The target was the transcriptional regulator MraZ from Bacillota.

Target sequence: MLIGKYQHNIDAKGRVFIPARLREDLGEHFILTKGLENCLYVYSETEWGVLEARIRALPFSKGRQLQRFFFAGACDVEADKQGRIVLPADLRAYAGLEHEAVIIGASTRAEIWDSKRWETACEAITPETVEQAMEELGF

Starting minibinder: SDEEEVEELAEDIIDFAEWIADVSAKIAALGRKILSGKASEEEIRRFIRLTAYKKALIEEYVETIKDFIEAVRRYRHHHHHHHHH

Predicted complex (target, then binder):
């Protein structure tokens, strides 16, 4: 299970450390792709297989749309000896990743966010909105 | 310093070269499995995705070589032309 919040710089070559605690669950190689809300999603091979199977089970036209979004730019990444991966330039541009990244564990995936975009996304999440959502779901 | 910049870039070139070599060996192994007819659909898709990552590594490797050449040029200018006065 992927959990935690980590902050790392992106260097001039587009390299970012992937925390060792996340790599323990992600494995030696893992899949990097576009995420919703203009971030990046990171999947283990196992969780990628689950996503892939769900998309293939969809009606043909809807499945194509999701394949274009998630699969077209996906790549298998491996960390170097120092624990860094290269963020491909097209994915960096999509996510607005320049200098600082926030990497979070979100249970079945990790997410890589530009730090400023993460701050903006977090402003919409308040104890009040979370409490309301929990009540609606029966917590 | 100019000398530190040259050394850092040389280290980066080595790191990318070793990284590309490792990824290339894995791509070749998957490719042989595909040619023998023993690769799963997942292995074929992994071959494609890993090849996409190698492209990204090569792009950064090429940019690092350009940076290295420019850094060497700056180092040579500072140690051959500016210190003669």
């Amino acid at each position: 299970m992927l959990i935690g919040k980590y902050q790392h710089n992106i260097d001039a070559k587009g390299r970012v450390f992937i925390p060792a605690r996340l790599r323990e669950d992600l494995g030696e190689h893992f899949i990097l792709t576009k995420g919703l809300e203009n971030c990046l999603y990171v999947y283990s091979e196992t969780e990628w297989g689950v996503l892939e199977a769900r998309i293939r089970a969809l009606p043909f036209s809807k499945g194509r749309q999701l394949q274009r979004f998630f699969f077209a730019g996906a790549c298998d990444v491996e960390a170097d000896k120092q624990g860094r991966i290269v963020l491909p330039a097209d994915l960096r541009a999509y996510a607005g990743l320049e200098h600082e990244a926030v990497i979070i564990g979100a249970s079945t995936r990790a997410e890589i966010w530009d730090s400023k975009r993460w701050e903006t996304a977090c402003e919409a999440i308040t104890p009040e909105t979370v409490e309301q959502a929990m009540e609606e779901l029966g917590f | 310093s100019d000398e530190e910049e040259v050394e850092e870039l040389a280290e980066d070139i080595i790191d990318f070269a070793e990284w590309i070599a490792d990824v290339s060996a894995k791509i070749a192994a998957l490719g042989r499995k595909i040619l023998s007819g023993k690769a799963s659909e997942e292995e074929i898709r992994r071959f494609i995705r890993l090849t996409a990552y190698k492209k990204a590594l090569i792009e950064e490797y090429v940019e690092t070589i350009k940076d290295f050449i420019e850094a060497v040029r700056r180092y040579r200018h500072h140690h051959h032309h500016h210190h003669h006065h």

All structures and effects described here come from computed predictions of the interface, not from measurements.

The first round changed the binder's arginine 46 to lysine and glutamate 60 to aspartate, both in helix 2. Arg46 had hydrogen-bonded to target His29 and formed salt bridges with Glu45 and Asp76, while Glu60 met target Lys13 and Arg92. The variant greatly underperformed the starting design in silico and could not be placed reliably. Both charges were preserved, so side-chain reach or shape probably mattered.

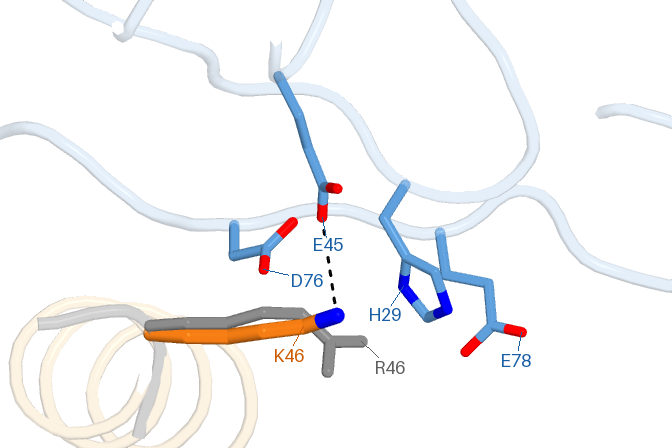
Arginine 46 to lysine near target His29, Glu45 and Asp76, with the old side chain gray, the new one orange and target residues blue. In every panel, a dashed line is a polar contact in that particular model; only those that persist from model to model count as bonds in the text.

The starting design remained the parent for round 2, which took phenylalanine 16 to lysine and glutamate 18 to aspartate in helix 1. Phe16 had rested against target Lys13, Arg15 and Val86, and Glu18 had paired with target Lys81. A much weaker binder was expected, with no dependable pose. Lysine may have sacrificed packing while bringing positive charge to an already positive patch.

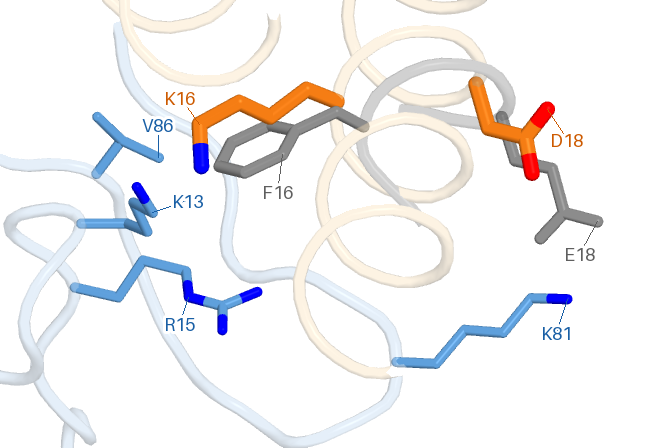
Phenylalanine 16 to lysine and glutamate 18 to aspartate, with target Lys13, Arg15, Lys81 and Val86.

Round 3 changed glutamate 59 to tyrosine and arginine 76 to histidine, at helix 2 positions without lasting target contacts. Computed performance was about level with the parent, which was kept. Tyr59 only grazed target Ala89 and His76 found no partner, suggesting that both were peripheral.

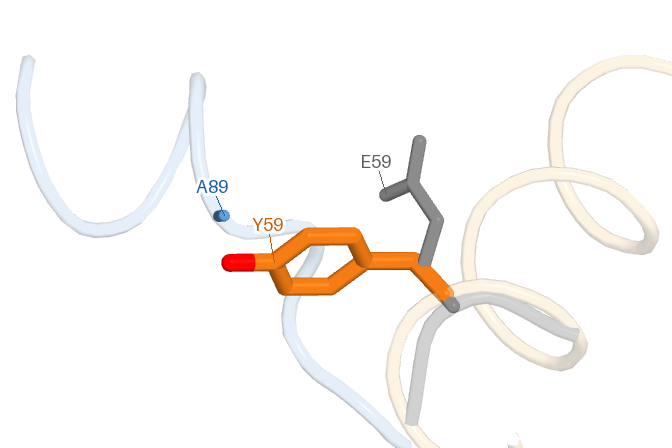
Glutamate 59 to tyrosine beside target Ala89.

Next came arginine 49 to isoleucine and leucine 57 to isoleucine in helix 2. Arg49 had lain across target Ile31, Ala74, Cys75 and Asp76, holding the last through a salt bridge and a backbone hydrogen bond. Leu57 had touched target Val86. This pair underperformed severely in silico, leaving its placement uncertain. Isoleucine lacks arginine's reach and charge, a plausible cause, although neither mutation was tested alone.

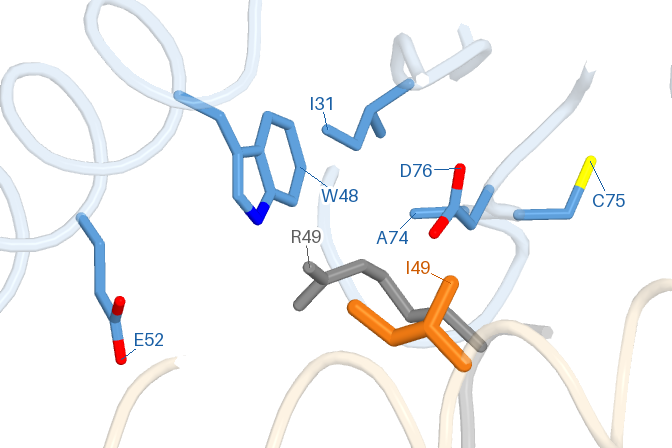
Arginine 49 to isoleucine among target Ile31, Ala74, Cys75 and Asp76.

Round 5 combined arginine 45 to valine with arginine 46 to alanine. On helix 2, Arg45 had paired with target Glu52, and Arg46 with target Glu45 and Asp76. The result was expected to be a far weaker binder. No clear pose emerged, perhaps because this acidic patch had lost complementary charges.

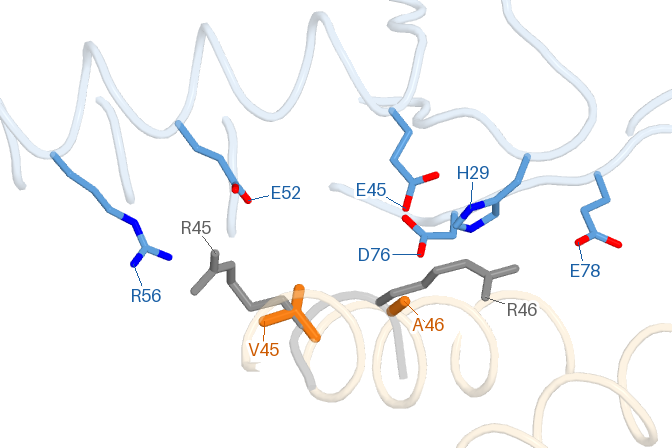
Arginine 45 to valine and arginine 46 to alanine, with target Glu45, Glu52 and Asp76.

In round 6, glutamate 41 to arginine accompanied glutamate 60 to phenylalanine. Glu41, early in helix 2, had no regular partner, whereas Glu60 bridged to target Arg92. In silico, the variant underperformed by a wide margin and gave no trustworthy complex. A bulky ring may fit poorly between target Lys13 and Arg92.

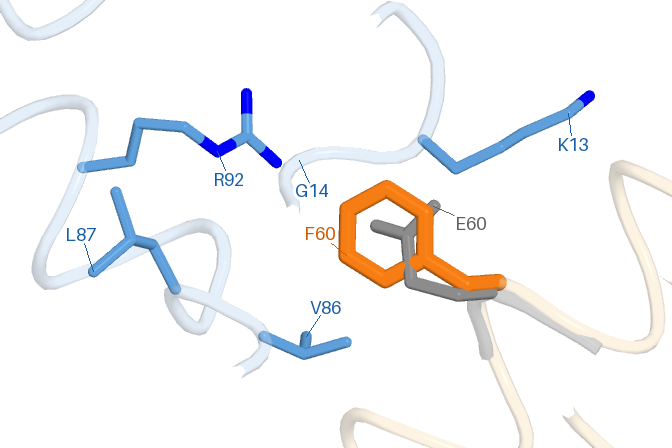
Glutamate 60 to phenylalanine near target Lys13, Val86 and Arg92.

Round 7 changed leucine 35 to alanine and glutamate 60 to glutamine. Leu35, in helix 1, had no persistent target contact, while Glu60 lay against target Lys13 and paired with Arg92. The design outperformed the parent in silico and replaced it. Ala35 stayed out of contact, and Gln60 gave up the salt bridge but touched target Lys13 and Val86. A neutral amide of similar length may suit that partly nonpolar spot, though an indirect contribution from Ala35 remained possible.

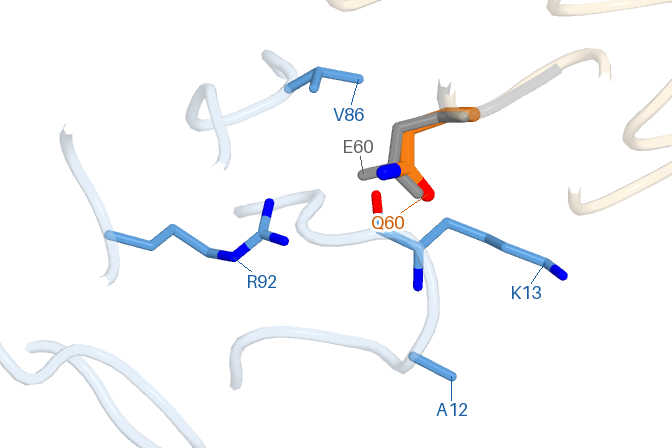
Glutamate 60 to glutamine near target Lys13, Val86 and Arg92.

The new parent received aspartate 15 to tyrosine in helix 1 and threonine 64 to tyrosine in helix 2. Asp15 had paired with target Arg84 beside the like-charged Asp80, and Thr64 had touched target Lys13. The prediction was for a much weaker binder, with no settled pose. Added bulk or the missing negative charge could have been responsible.

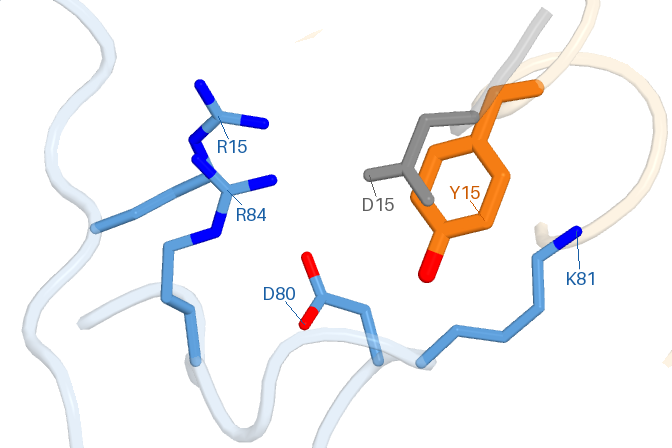
Aspartate 15 to tyrosine near target Asp80 and Arg84.

Round 9 took tryptophan 19 to serine and glutamine 60 to glutamate. Trp19, in helix 1, had covered target Ala79, Asp80, Arg84, Ile85 and Val86 and hydrogen-bonded to the target's Glu78 backbone. Gln60 had touched target Lys13 and Val86. The variant roughly matched the parent in silico and was not retained. Ser19 merely brushed target Asp80, while Glu60 regained target Arg92. The large ring was apparently less important than it looked, unless the mutations offset each other.

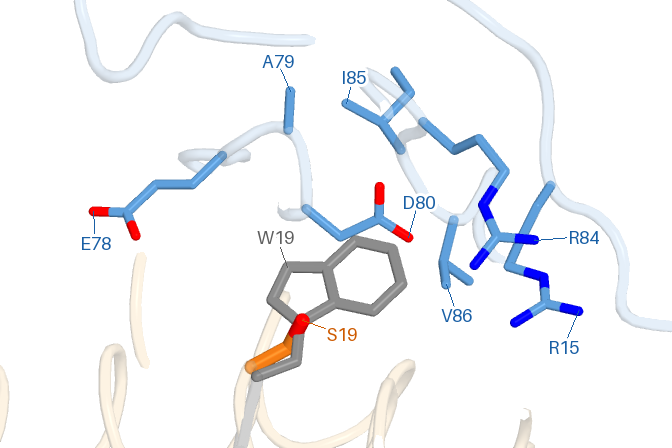
Tryptophan 19 to serine, with target Glu78, Asp80, Arg84 and Val86.

Aspartate 15 to proline and glutamate 63 to aspartate followed. Asp15 had bridged to target Arg84, and Glu63, in helix 2, had skimmed target Lys13. This design greatly underperformed in silico. Asp63 kept its faint contact, but Pro15 had none, binder Phe16 left target Lys13 and Arg15, and binder Glu18 lost target Lys81. Proline, which lacks a backbone hydrogen-bond donor, probably distorted helix 1.

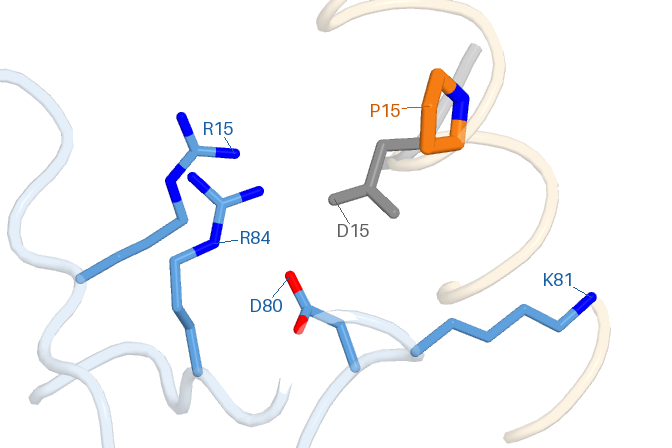
Aspartate 15 to proline near target Arg15, Asp80, Lys81 and Arg84.

Round 11 changed alanine 56 to valine and aspartate 67 to leucine in helix 2. Ala56 had sat against target Pro88, and Asp67 had paired with target Lys13. A far weaker binder was expected. Val56 reached target Val86 as well as Pro88, while Leu67 made no lasting contact. The lost salt bridge or crowding by valine may have outweighed the extra packing.

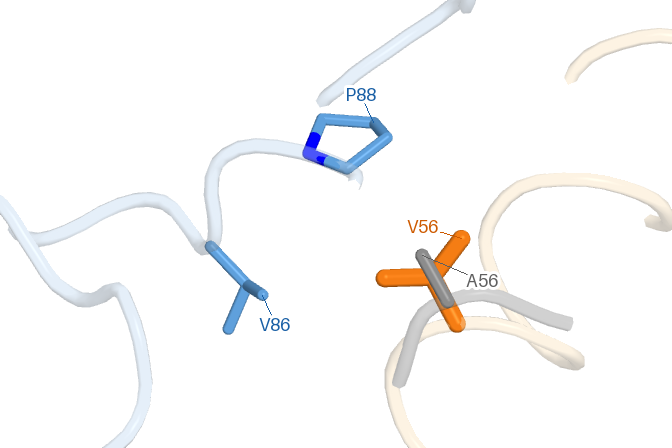
Alanine 56 to valine beside target Val86 and Pro88.

Round 12 paired arginine 45 to glutamate with tyrosine 53 to glutamate. Arg45 had met target Glu52 and Arg56. Tyr53, midway along helix 2, had nestled against target Cys75, Asp76, Val77 and Val86, hydrogen-bonding to the target backbone at Glu78 and Val86. The variant underperformed heavily in silico and had no reliable pose. Losing the ring while adding negative charge near target acids was a likely reason.

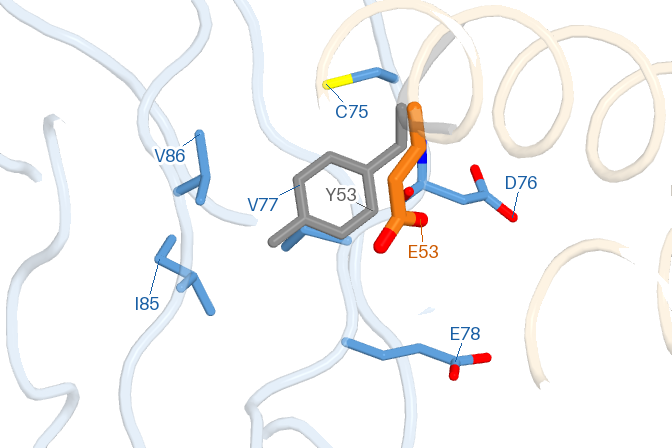
Tyrosine 53 to glutamate, laid onto the parent's pose, with target Asp76, Val77, Glu78 and Val86.

Phenylalanine 16 to aspartate then came with glutamate 63 to aspartate. Phe16 had leaned on target Lys13, Arg15 and Val86, whereas Glu63 scarcely reached target Lys13. The design was expected to be a much weaker binder, and its placement was unresolved. With either charge at position 16 now associated with a large loss, nonpolar packing seemed to be what mattered there.

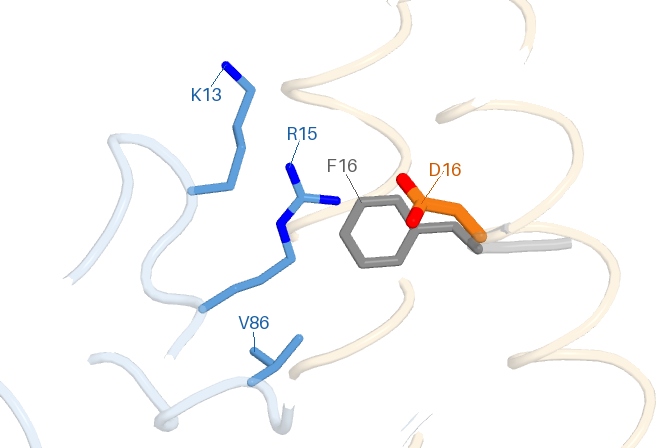
Phenylalanine 16 to aspartate among target Lys13, Arg15 and Val86.

Round 14 changed arginine 49 to phenylalanine and alanine 56 to phenylalanine. In this parent, Arg49 bridged to target Glu52 and Asp76, and Ala56 touched target Pro88. In silico, the pair underperformed markedly. Phe49 lay against target His29, Asp76, Val77 and Glu78 without the salt bridges or backbone hydrogen bond, and Phe56 met target Val86 instead of Pro88. The rings appeared to shift the binder into a less favorable position.

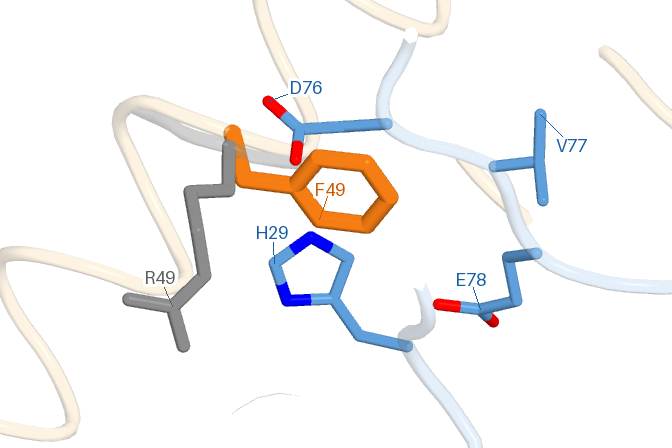
Arginine 49 to phenylalanine, with the old binder laid onto the new pose, near target His29, Asp76, Val77 and Glu78.

Round 15 took arginine 45 to glycine and histidine 79 to glycine. Arg45 had paired with target Glu52 alongside Arg56, while His79, late in helix 2, had no steady partner. A weaker binder was expected. Neither glycine engaged the target, so the cost may have come from the lost salt bridge or a more flexible helix.

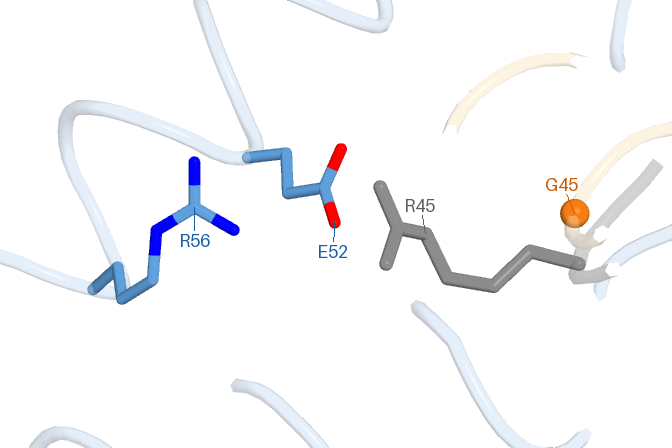
Arginine 45 to glycine near target Glu52 and Arg56.

Leucine 57 to methionine and threonine 64 to glutamate next altered residues touching target Val86 and Lys13, respectively. The variant underperformed sharply in silico, without a credible pose. Methionine stays nonpolar and glutamate could pair with lysine, so the contacts offered no clear explanation.

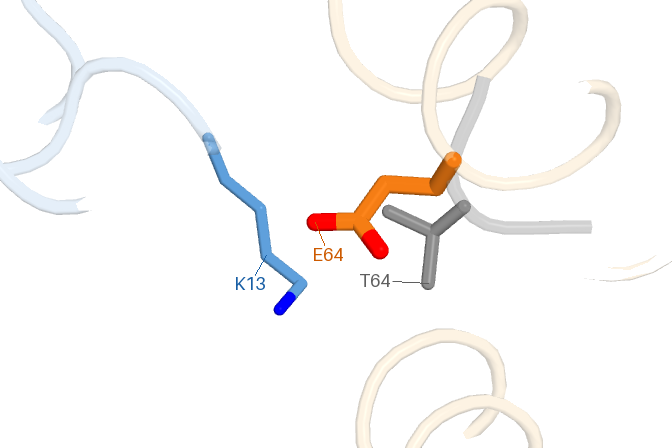
Threonine 64 to glutamate beside target Lys13.

Round 17 changed arginine 46 to methionine and glutamine 60 to methionine. Arg46 had engaged target His29 and Asp76, and Gln60 target Lys13 and Val86. The outcome was a far weaker predicted binder. Met60 kept the same partners, but Met46 only brushed target Glu45 and Asp76, making the lost salt bridge the likelier cause.

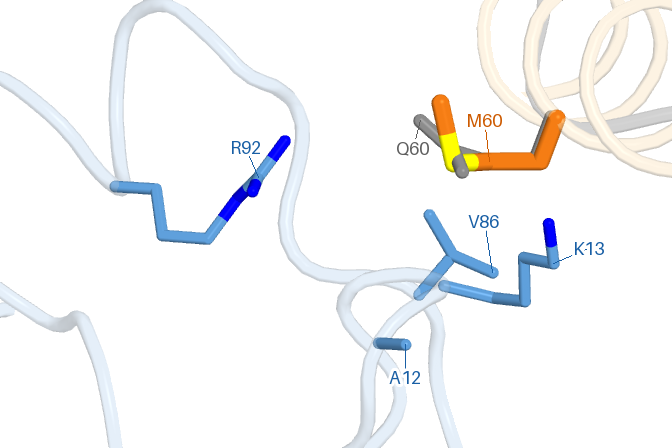
Glutamine 60 to methionine near target Lys13 and Val86.

In round 18, tryptophan 19 to serine joined aspartate 22 to serine in helix 1. Trp19 had spread over the target surface around Asp80 and Val86, while Asp22 had no stable contact in this parent. The variant outperformed the parent in silico and was carried forward. Ser19 lightly touched target Glu78 and Asp80, and Ser22 hydrogen-bonded to that glutamate. Replacing an acid with a hydrogen-bond donor near a negative charge plausibly helped, although neither serine was tested alone.

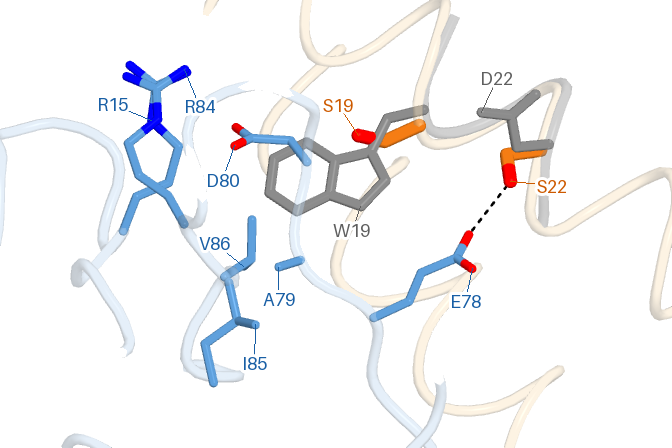
Tryptophan 19 to serine and aspartate 22 to serine, with target Glu78, Asp80, Arg84 and Val86.

Round 19 changed serine 22 to asparagine and leucine 57 to lysine, at positions contacting target Glu78 and Val86, respectively. This was expected to be a much weaker binder than its parent. Asn22 lost the hydrogen bond, Lys57 hardly reached target Val86, and binder Phe16 also lost that valine. A charge probably disrupted this nonpolar cluster, with the missing hydrogen bond perhaps adding to the cost.

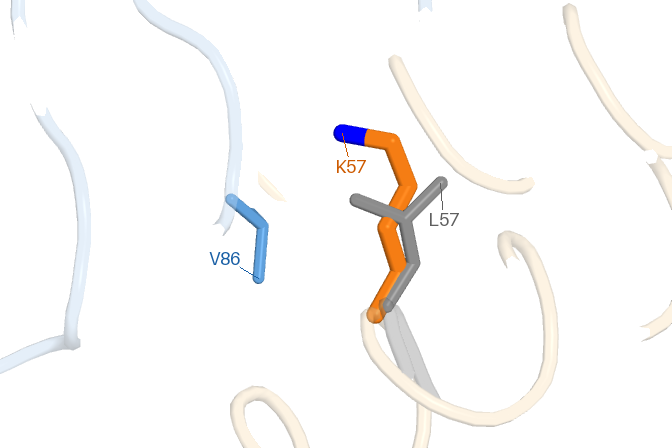
Leucine 57 to lysine beside target Val86.

The best design came from round 18 and far outperformed the start in silico, with a confidently predicted interface. It carried tryptophan 19 to serine, aspartate 22 to serine, leucine 35 to alanine and glutamate 60 to glutamine.

Final sequence: SDEEEVEELAEDIIDFAESIASVSAKIAALGRKIASGKASEEEIRRFIRLTAYKKALIEQYVETIKDFIEAVRRYRHHHHHHHHH

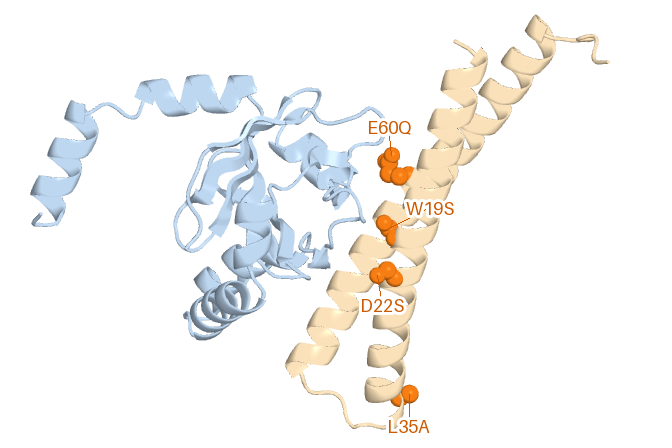
The final complex, with the target pale blue, the binder pale orange and side chains that differ from the start as orange spheres.

Because mutations came in pairs, the preferences of single positions remained inferences. The predictions favored aromatic and nonpolar packing around target Val86, supplied by binder Phe16, Tyr53 and Leu57, with a small Ala56 against target Pro88. They favored arginines at binder positions 45, 46 and 49, near target Glu52 and Asp76, although Arg46 was not among the final contacts. Binder Asp12, Asp15, Glu18 and Asp67 complemented target Arg15, Arg84, Lys81 and Lys13, respectively, while binder Ser22, Val23 and Lys26 surrounded target Glu78. Serine sufficed at binder position 19, and the best design kept glutamine at 60, though without a steady final contact. The predictions disfavored designs that put charge into the nonpolar cluster, removed those arginines, placed proline at position 15, or added bulky rings at 15, 56, 60 or 64.